The target is a PRD domain-containing protein from Bacillaceae.

Target sequence: MKYENLLNQYKSLWQNRQLITDENTPEQVLKMTIQRELLDENAHPRVRKSLYEKFYQAIKRINESTLVAEDKEELISIHIFLMEQLRK

Starting nanobody, numbered sequentially along the chain: QVQLVESGGGLVQPGGSLRLSCAASGSTVGDLDTGWYRQAPGEQRESVASMAYNGRTNYADSVKGRFTISRDNAKNTVALQMNSLKPEDTAVYYCHAFAVINRVGSLYWGQGTQVTVSS

Modelled complex:
Amino acid sequence: MKYENLLNQYKSLWQNRQLITDENTPEQVLKMTIQRELLDENAHPRVRKSLYEKFYQAIKRINESTLVAEDKEELISIHIFLMEQLRK
Amino acid sequence: QVQLVESGGGLVQPGGSLRLSCAASGSTVGDLDTGWYRQAPGEQRESVASMAYNGRTNYADSVKGRFTISRDNAKNTVALQMNSLKPEDTAVYYCHAFAVINRVGSLYWGQGTQVTVSS
């Protein structure tokens, strides 16, 4: 329930990618989608933006959105978690 | 790669307590988003409690004030203390963790442990 709502809020702020695996929970779909966006995986490898640039753009978009504060906080928290894992 | 093993389930009377434990291997629990889901017969699996890598916790409304998630980094375990148990808490409880390995994020599940609350 919580992650289904968060996934819907995330999708309202980003142009859709197809989010299809029959066995994934909303939590996994949300976190995997954010990871792919942070890695700029839709761009050609030679022109991908850095992880830090993508992170900044994501946080700015969330903070400037009309989402309720609780949803902003939770989405930002997930981005920070993934940033910590990916920058290693 | 990450393996999760639950323990501590069983039969308990209404109003009783149980403590579930989840032993992790293949990663350090402090680096994971972890939590507990449950599934009753004929129901969808639902989130019960979660603990982010930074220690932030969240609970389902139905268990707030009765359940407490905790983590022991030295033992590499996540626990769910369940107090004031009710028959509607009867379910299989699953430990889960989200981990990023080689830049691939995945959700990992334990085998589940049965909790039955009945007189």

All structures and binding effects described here are computed predictions, not experimental measurements.

## Variant 1: Ala52Ser

The binder's Ala52, in CDR2, has no lasting contact with the target. With serine there, predicted binding is essentially unchanged, and the starting design remains the current lead. The added hydroxyl finds no partner on the target.

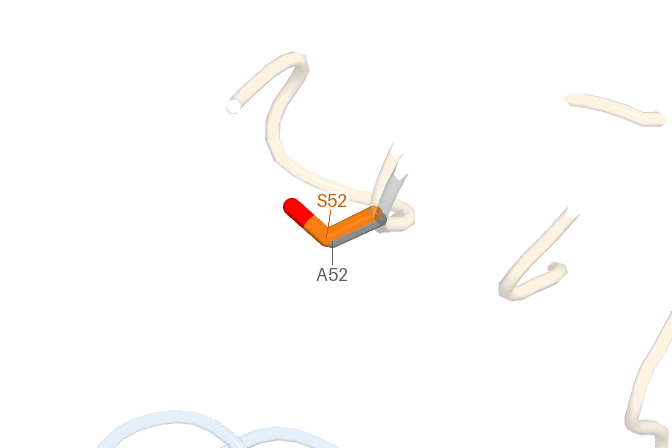
Ala52Ser, with the old side chain in gray and the new in orange; target residues, blue in the close-ups, are too distant to appear here. Only one of the repeated predictions is pictured each time, with dashes for its possible hydrogen bonds; the text counts only contacts that most of the models share.

## Variant 2: Phe98Pro

Phe98 in the binder's CDR3 rests against target Lys31, Phe81 and Leu82. The proline variant comes out behind in the prediction and is dropped. It cannot be placed reliably on the target, perhaps because proline removes a broad hydrophobic surface and also constrains the backbone.

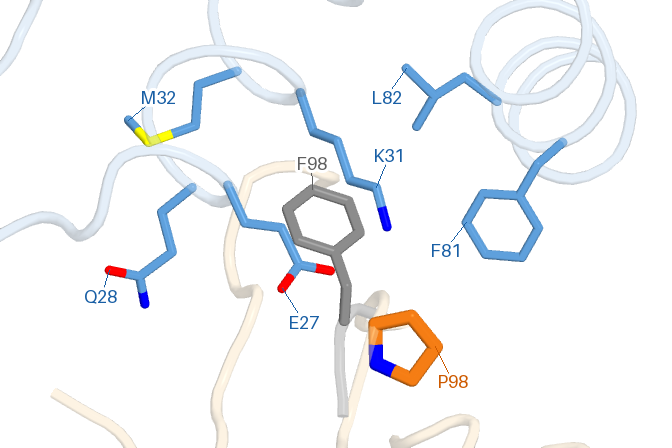
Phe98Pro with target Glu27, Gln28, Lys31, Met32, Phe81 and Leu82.

## Variant 3: Val29Ile

Val29, in the binder's CDR1, does not consistently reach the target. Predicted affinity increases with isoleucine, and this variant becomes the current lead. Ile29 also stays off the target, so contacts do not explain the gain.

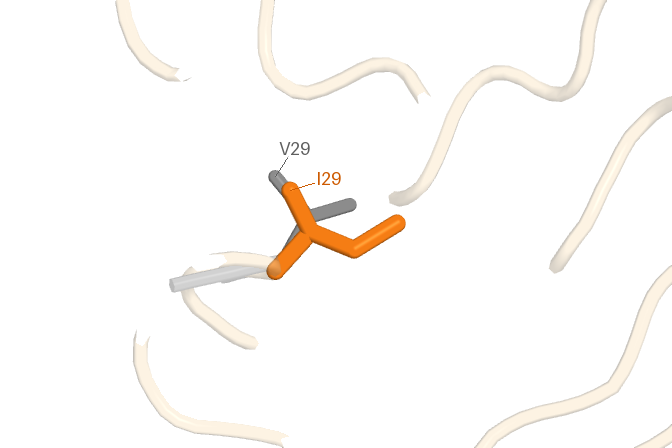
Val29Ile, with no target residue near enough to draw.

## Variant 4: Asp33Glu

The binder's Asp33, in CDR1, forms a salt bridge with target Lys31 and lies against Phe81. The glutamate variant is expected to be a stronger binder and is carried forward. Glu33 keeps both interactions, although binder Asp31 loses a backbone hydrogen bond to target Gln85. The longer side chain may let the carboxylate meet the lysine more comfortably.

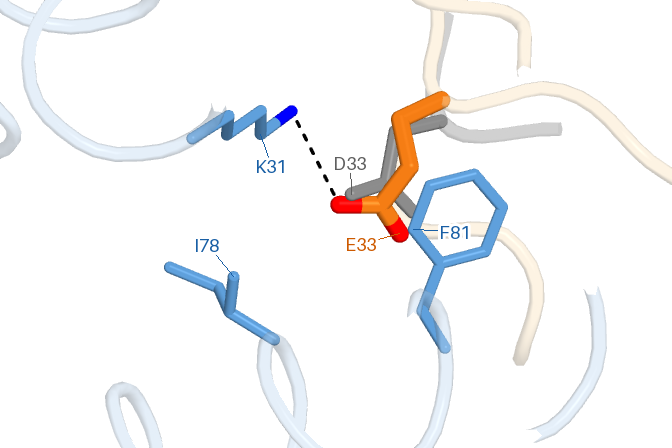
Asp33Glu with target Lys31, Ile78 and Phe81.

## Variant 5: Asn58Tyr

Asn58 in the binder's CDR2 touches target Lys2. The predicted effect of tyrosine is neutral, so asparagine stays. The larger ring meets the same lysine and gains no new partner.

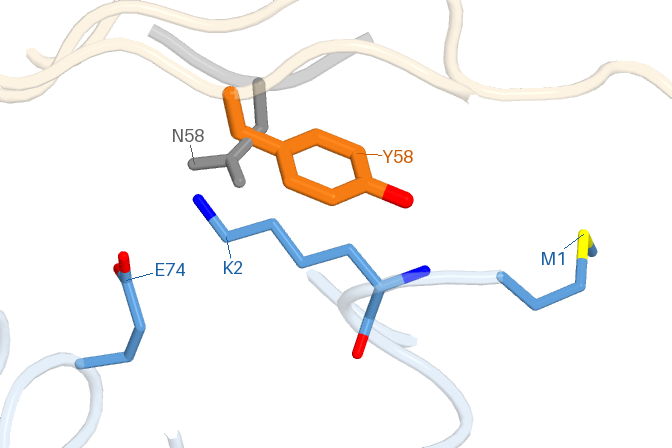
Asn58Tyr with target Met1, Lys2 and Glu74.

## Variant 6: Gly105His

The backbone of binder Gly105, in CDR3, hydrogen-bonds to target Gln35. Histidine sharply reduces predicted binding and is rejected. No dependable bound arrangement emerges, suggesting that a side chain crowds this close approach or disturbs a loop shape that needs glycine.

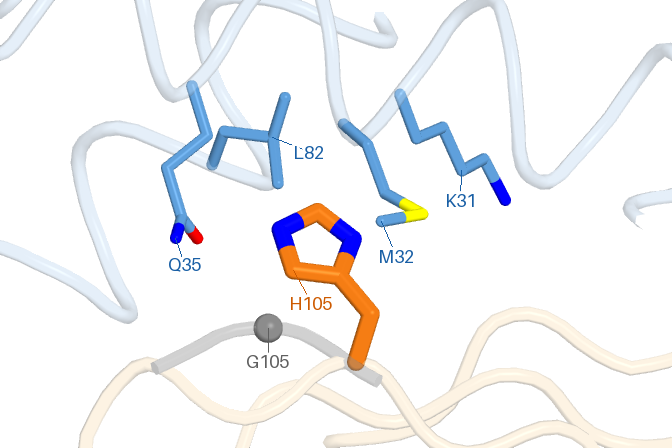
Gly105His with target Lys31, Met32, Gln35 and Leu82.

## Variant 7: Leu107Met

Leu107 in the binder's CDR3 leans on target Gln28. Methionine improves predicted binding and joins the current lead. It contacts Glu27 as well as Gln28, probably because its flexible, unbranched chain extends farther along the target helix.

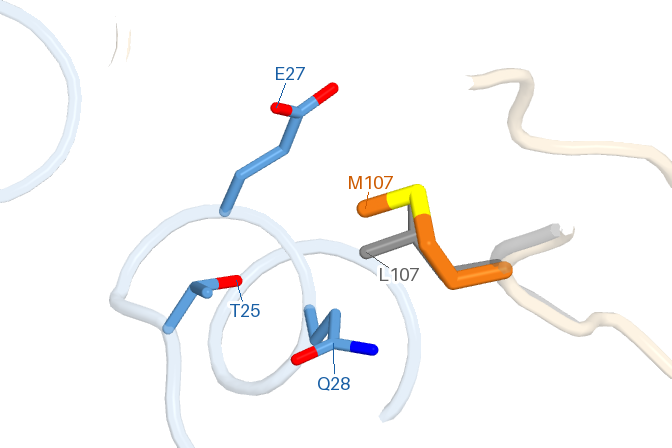
Leu107Met with target Thr25, Glu27 and Gln28.

## Variant 8: Glu33Asp

This edit returns binder Glu33, which pairs with target Lys31 and touches Phe81, to aspartate. The predicted effect is negative, and glutamate is retained. Asp33 contacts both residues, and binder Asp31 regains its backbone hydrogen bond to target Gln85. Since the charge is the same, the preference likely reflects side-chain reach.

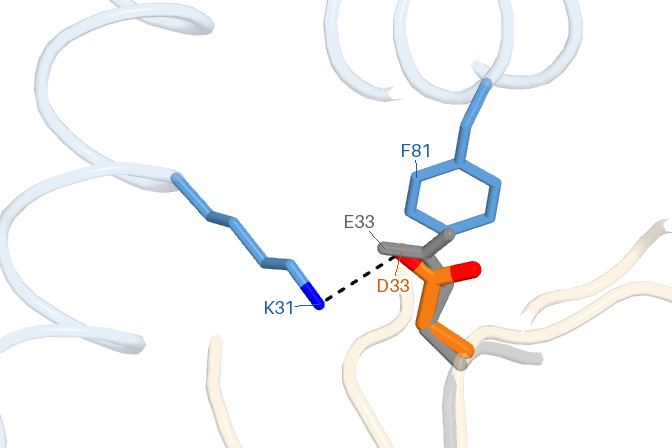
Glu33Asp with target Lys31 and Phe81.

## Variant 9: Val100Phe

The binder's Val100, in CDR3, contacts only target Gln85. With phenylalanine, the variant comes out ahead in the prediction and becomes the current lead. The ring spreads across target Phe81, Leu82, Gln85 and Leu86, apparently covering a hydrophobic patch beyond valine's reach. In CDR1, binder Leu32 now meets Phe81, and binder Asp31 gains hydrogen bonds to Gln85, including through the backbone.

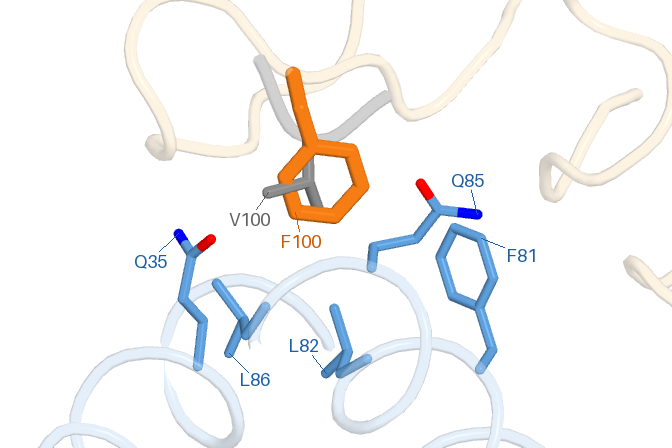
Val100Phe with target Gln35, Phe81, Leu82, Gln85 and Leu86.

## Variant 10: Leu32Val

Leu32 in the binder's CDR1 sits against target Phe81 and Gln85. Predicted affinity decreases with valine, so leucine stays. Val32 only grazes Phe81 and loses Gln85, and seems too short to fill the space.

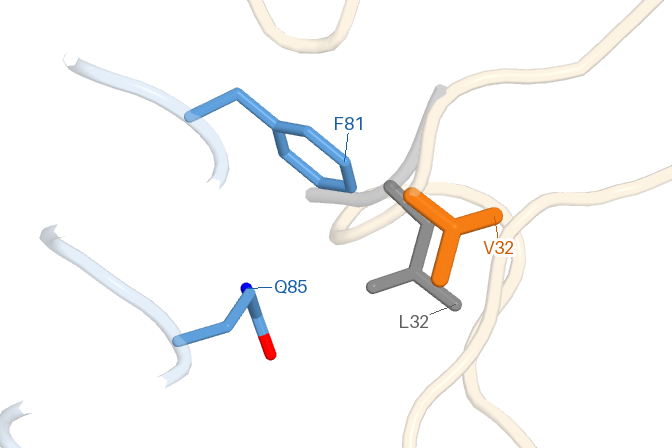
Leu32Val with target Phe81 and Gln85.

## Variant 11: Gly105Ala

This edit adds a methyl group to binder Gly105, whose backbone bonds to target Gln35. The variant is expected to be a much weaker binder and is discarded. As with histidine, its placement on the target is uncertain. That even alanine has this effect points to very little room, or to a backbone conformation that favors glycine.

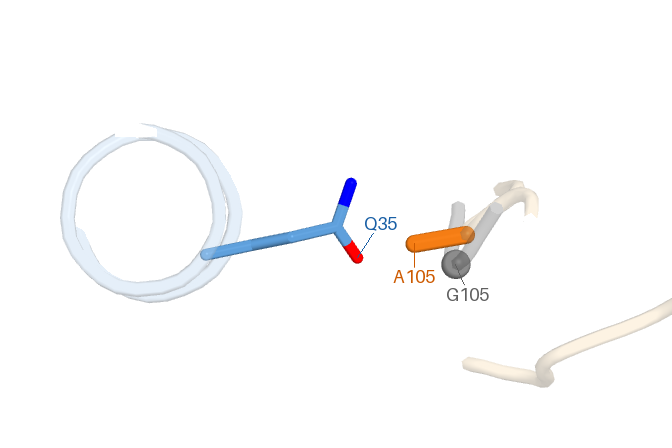
Gly105Ala with target Gln35.

## Variant 12: Met107Leu

Binder Met107, lying along target Glu27 and Gln28, reverts to leucine. Predicted binding is reduced, and the current lead keeps methionine. Leu107 touches only Gln28, and binder Arg103 loses a hydrogen bond to the backbone of target Lys88. This again suggests that methionine's reach is useful.

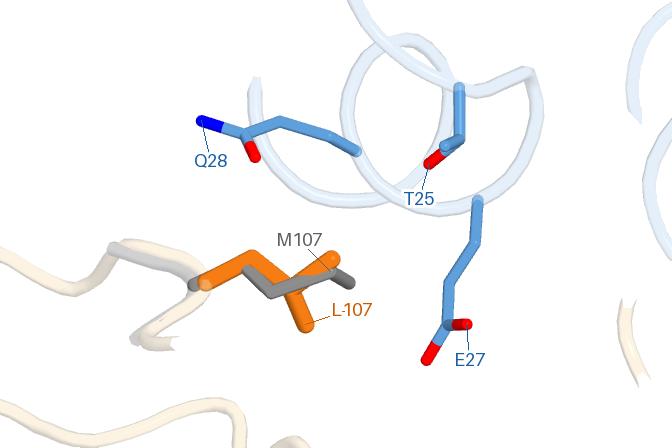
Met107Leu with target Thr25, Glu27 and Gln28.

## Variant 13: His96Thr and Val104Arg

Both edits fall in the binder's CDR3, where His96 brushes target Glu27 and Val104 makes marginal contact with Gln35. Their joint predicted effect is positive, and both are carried forward. Thr96 has no persistent target contact, while Arg104 runs along Gln35 and Leu39 and forms a salt bridge with Glu41. A long, positively charged chain plausibly suits this surface, but neither edit is tested alone, so the credit cannot be assigned.

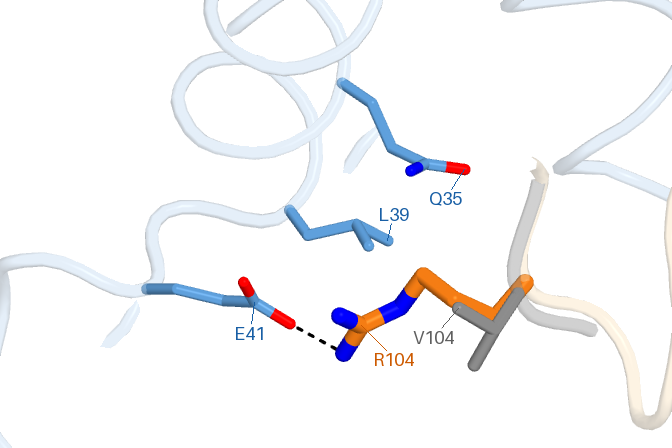
Val104Arg with target Gln35, Leu39 and Glu41.

## Variant 14: Asp31Gly and Tyr59Gly

The binder's Asp31 hydrogen-bonds to target Gln85 and forms a salt bridge with Lys88, while its Tyr59, in CDR2, skims target Met1. Predicted binding is about the same with both edits, and neither is adopted. Gly31 keeps only faint contact with Phe81 and Gln85, Gly59 is clear of the target, and binder Arg56 comes near the like-charged target Lys2. The polar contacts of Asp31 may be worth little, though the paired edits could offset each other.

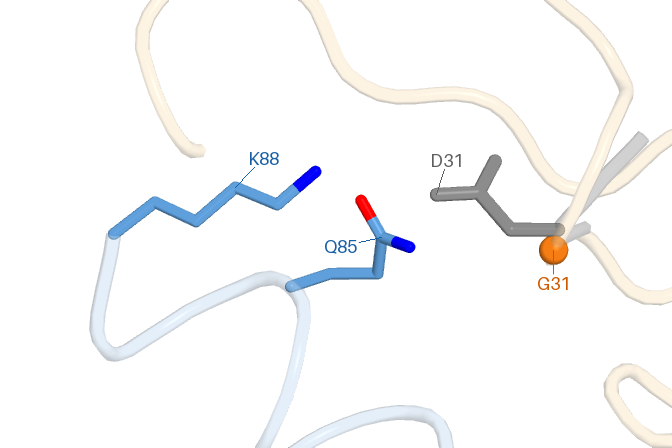
Asp31Gly with target Gln85 and Lys88.

## Variant 15: Phe98Leu

In the current lead, binder Phe98 is set against target Lys31, Met32, Phe81 and Leu82. Leucine causes a large drop in predicted affinity and is not kept. It misses Leu82 while retaining the others, and target Gln85 loses its hydrogen bonds with binder Asp31 and its contact with binder Leu32. Taken with proline, this suggests that the site needs the size and flat face of an aromatic ring.

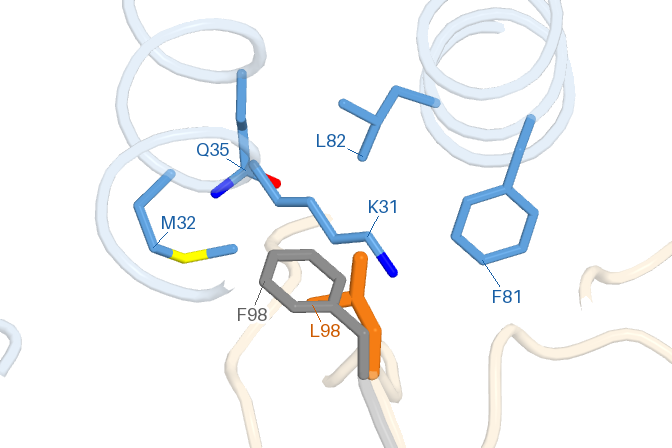
Phe98Leu with target Lys31, Met32, Gln35, Phe81 and Leu82.

## Variant 16: Phe100Val

Binder Phe100, which covers target Phe81, Leu82, Gln85 and Leu86, returns to valine. The variant falls behind in the prediction, so phenylalanine remains. Val100 reaches only Gln85, binder Leu32 leaves Phe81, and binder Asp31 loses its hydrogen bonds to Gln85. A new hydrogen bond from binder Asn58 to target Glu74 apparently cannot make up for the lost hydrophobic cover.

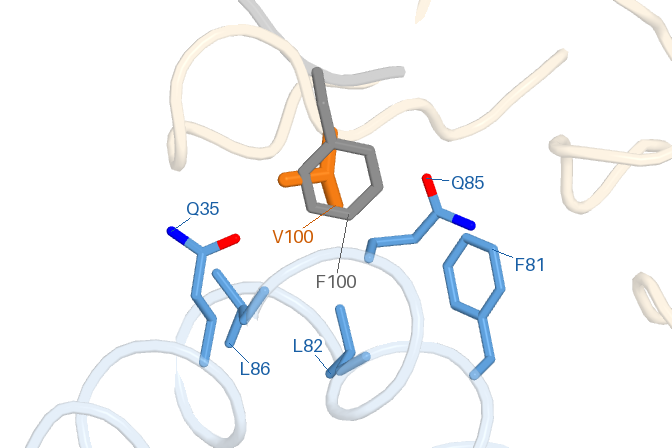
Phe100Val with target Gln35, Phe81, Leu82, Gln85 and Leu86.

## Variant 17: Glu33Leu and Arg56Tyr

Binder Glu33 forms a salt bridge with target Lys31 and touches Phe81, and binder Arg56, in CDR2, pairs with target Glu74. With both edits the variant is expected to be a far weaker binder, and the current lead stands. Leu33 still lies against Lys31 and Phe81 but has no charge, and Tyr56 makes no stable contact. Binder Asp31 also loses its bonds to target Gln85 and Lys88. Lost charge pairing is a likely cause, although each edit's share is unknown.

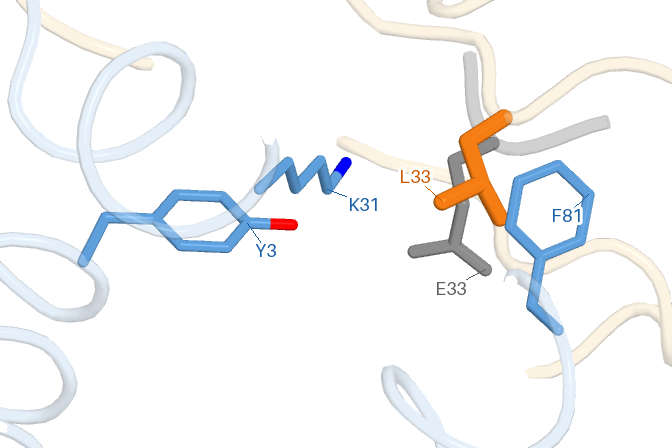
Glu33Leu with target Tyr3, Lys31 and Phe81.

## Variant 18: Leu32Lys and Phe100Tyr

Binder Leu32 contacts target Phe81 and Gln85, both of which binder Phe100 also touches, along with Leu82 and Leu86. Predicted binding is reduced, and neither edit is kept. Lys32 retains leucine's partners, while Tyr100 hydrogen-bonds to target Gln35 and keeps Gln85 and Leu86 but leaves Phe81 and Leu82. Binder Arg104 comes away from Gln35 and Leu39, and binder Asp31 loses a hydrogen bond to Gln85. The hydroxyl may draw the ring off the hydrophobic patch, or lysine's charge may be unwelcome beside it; the pair does not separate these possibilities.

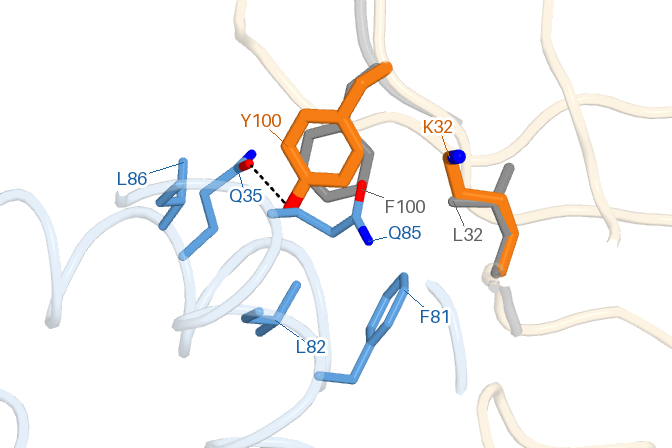
Phe100Tyr and Leu32Lys with target Gln35, Phe81, Leu82, Gln85 and Leu86.

## What the predictions favor

The best design overall is variant 13, carrying Val29Ile, Asp33Glu, His96Thr, Val100Phe, Val104Arg and Leu107Met. It is expected to be a much stronger binder than the starting nanobody, and its interface is modelled with confidence.

Final sequence: QVQLVESGGGLVQPGGSLRLSCAASGSTIGDLETGWYRQAPGEQRESVASMAYNGRTNYADSVKGRFTISRDNAKNTVALQMNSLKPEDTAVYYCTAFAFINRRGSMYWGQGTQVTVSS

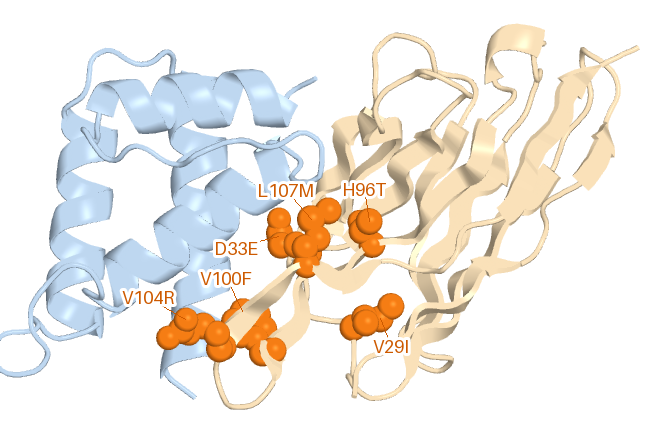
The final complex, with the target in pale blue, the binder in pale orange and the side chains that differ from the start as orange spheres.

The predictions favor hydrophobic cover of the helical surface formed by target Met32, Phe81, Leu82 and Leu86. Phenylalanine at binder positions 98 and 100 supplies most of it, supported by Leu32 and by Tyr53, which rests untested on target Ile80 and Phe81. Nearby, binder position 105 calls for glycine, whose backbone bonds to target Gln35.

Around this core, they favor long side chains with matching charges: binder Glu33 for target Lys31 and, on evidence from paired edits only, Arg104 for target Glu41 and Arg56 for target Glu74. Methionine is preferred to leucine at binder position 107, along target Glu27 and Gln28, and Ile29 helps without any direct contact. Binder positions 52 and 58 tolerate the edits tried, as do 31 and 59 together.

The changes to avoid, according to the predictions, are adding a side chain at binder position 105, shrinking those at 32, 98 or 100, removing the charges at 33 and 56 together, and making 32 and 100 both more polar.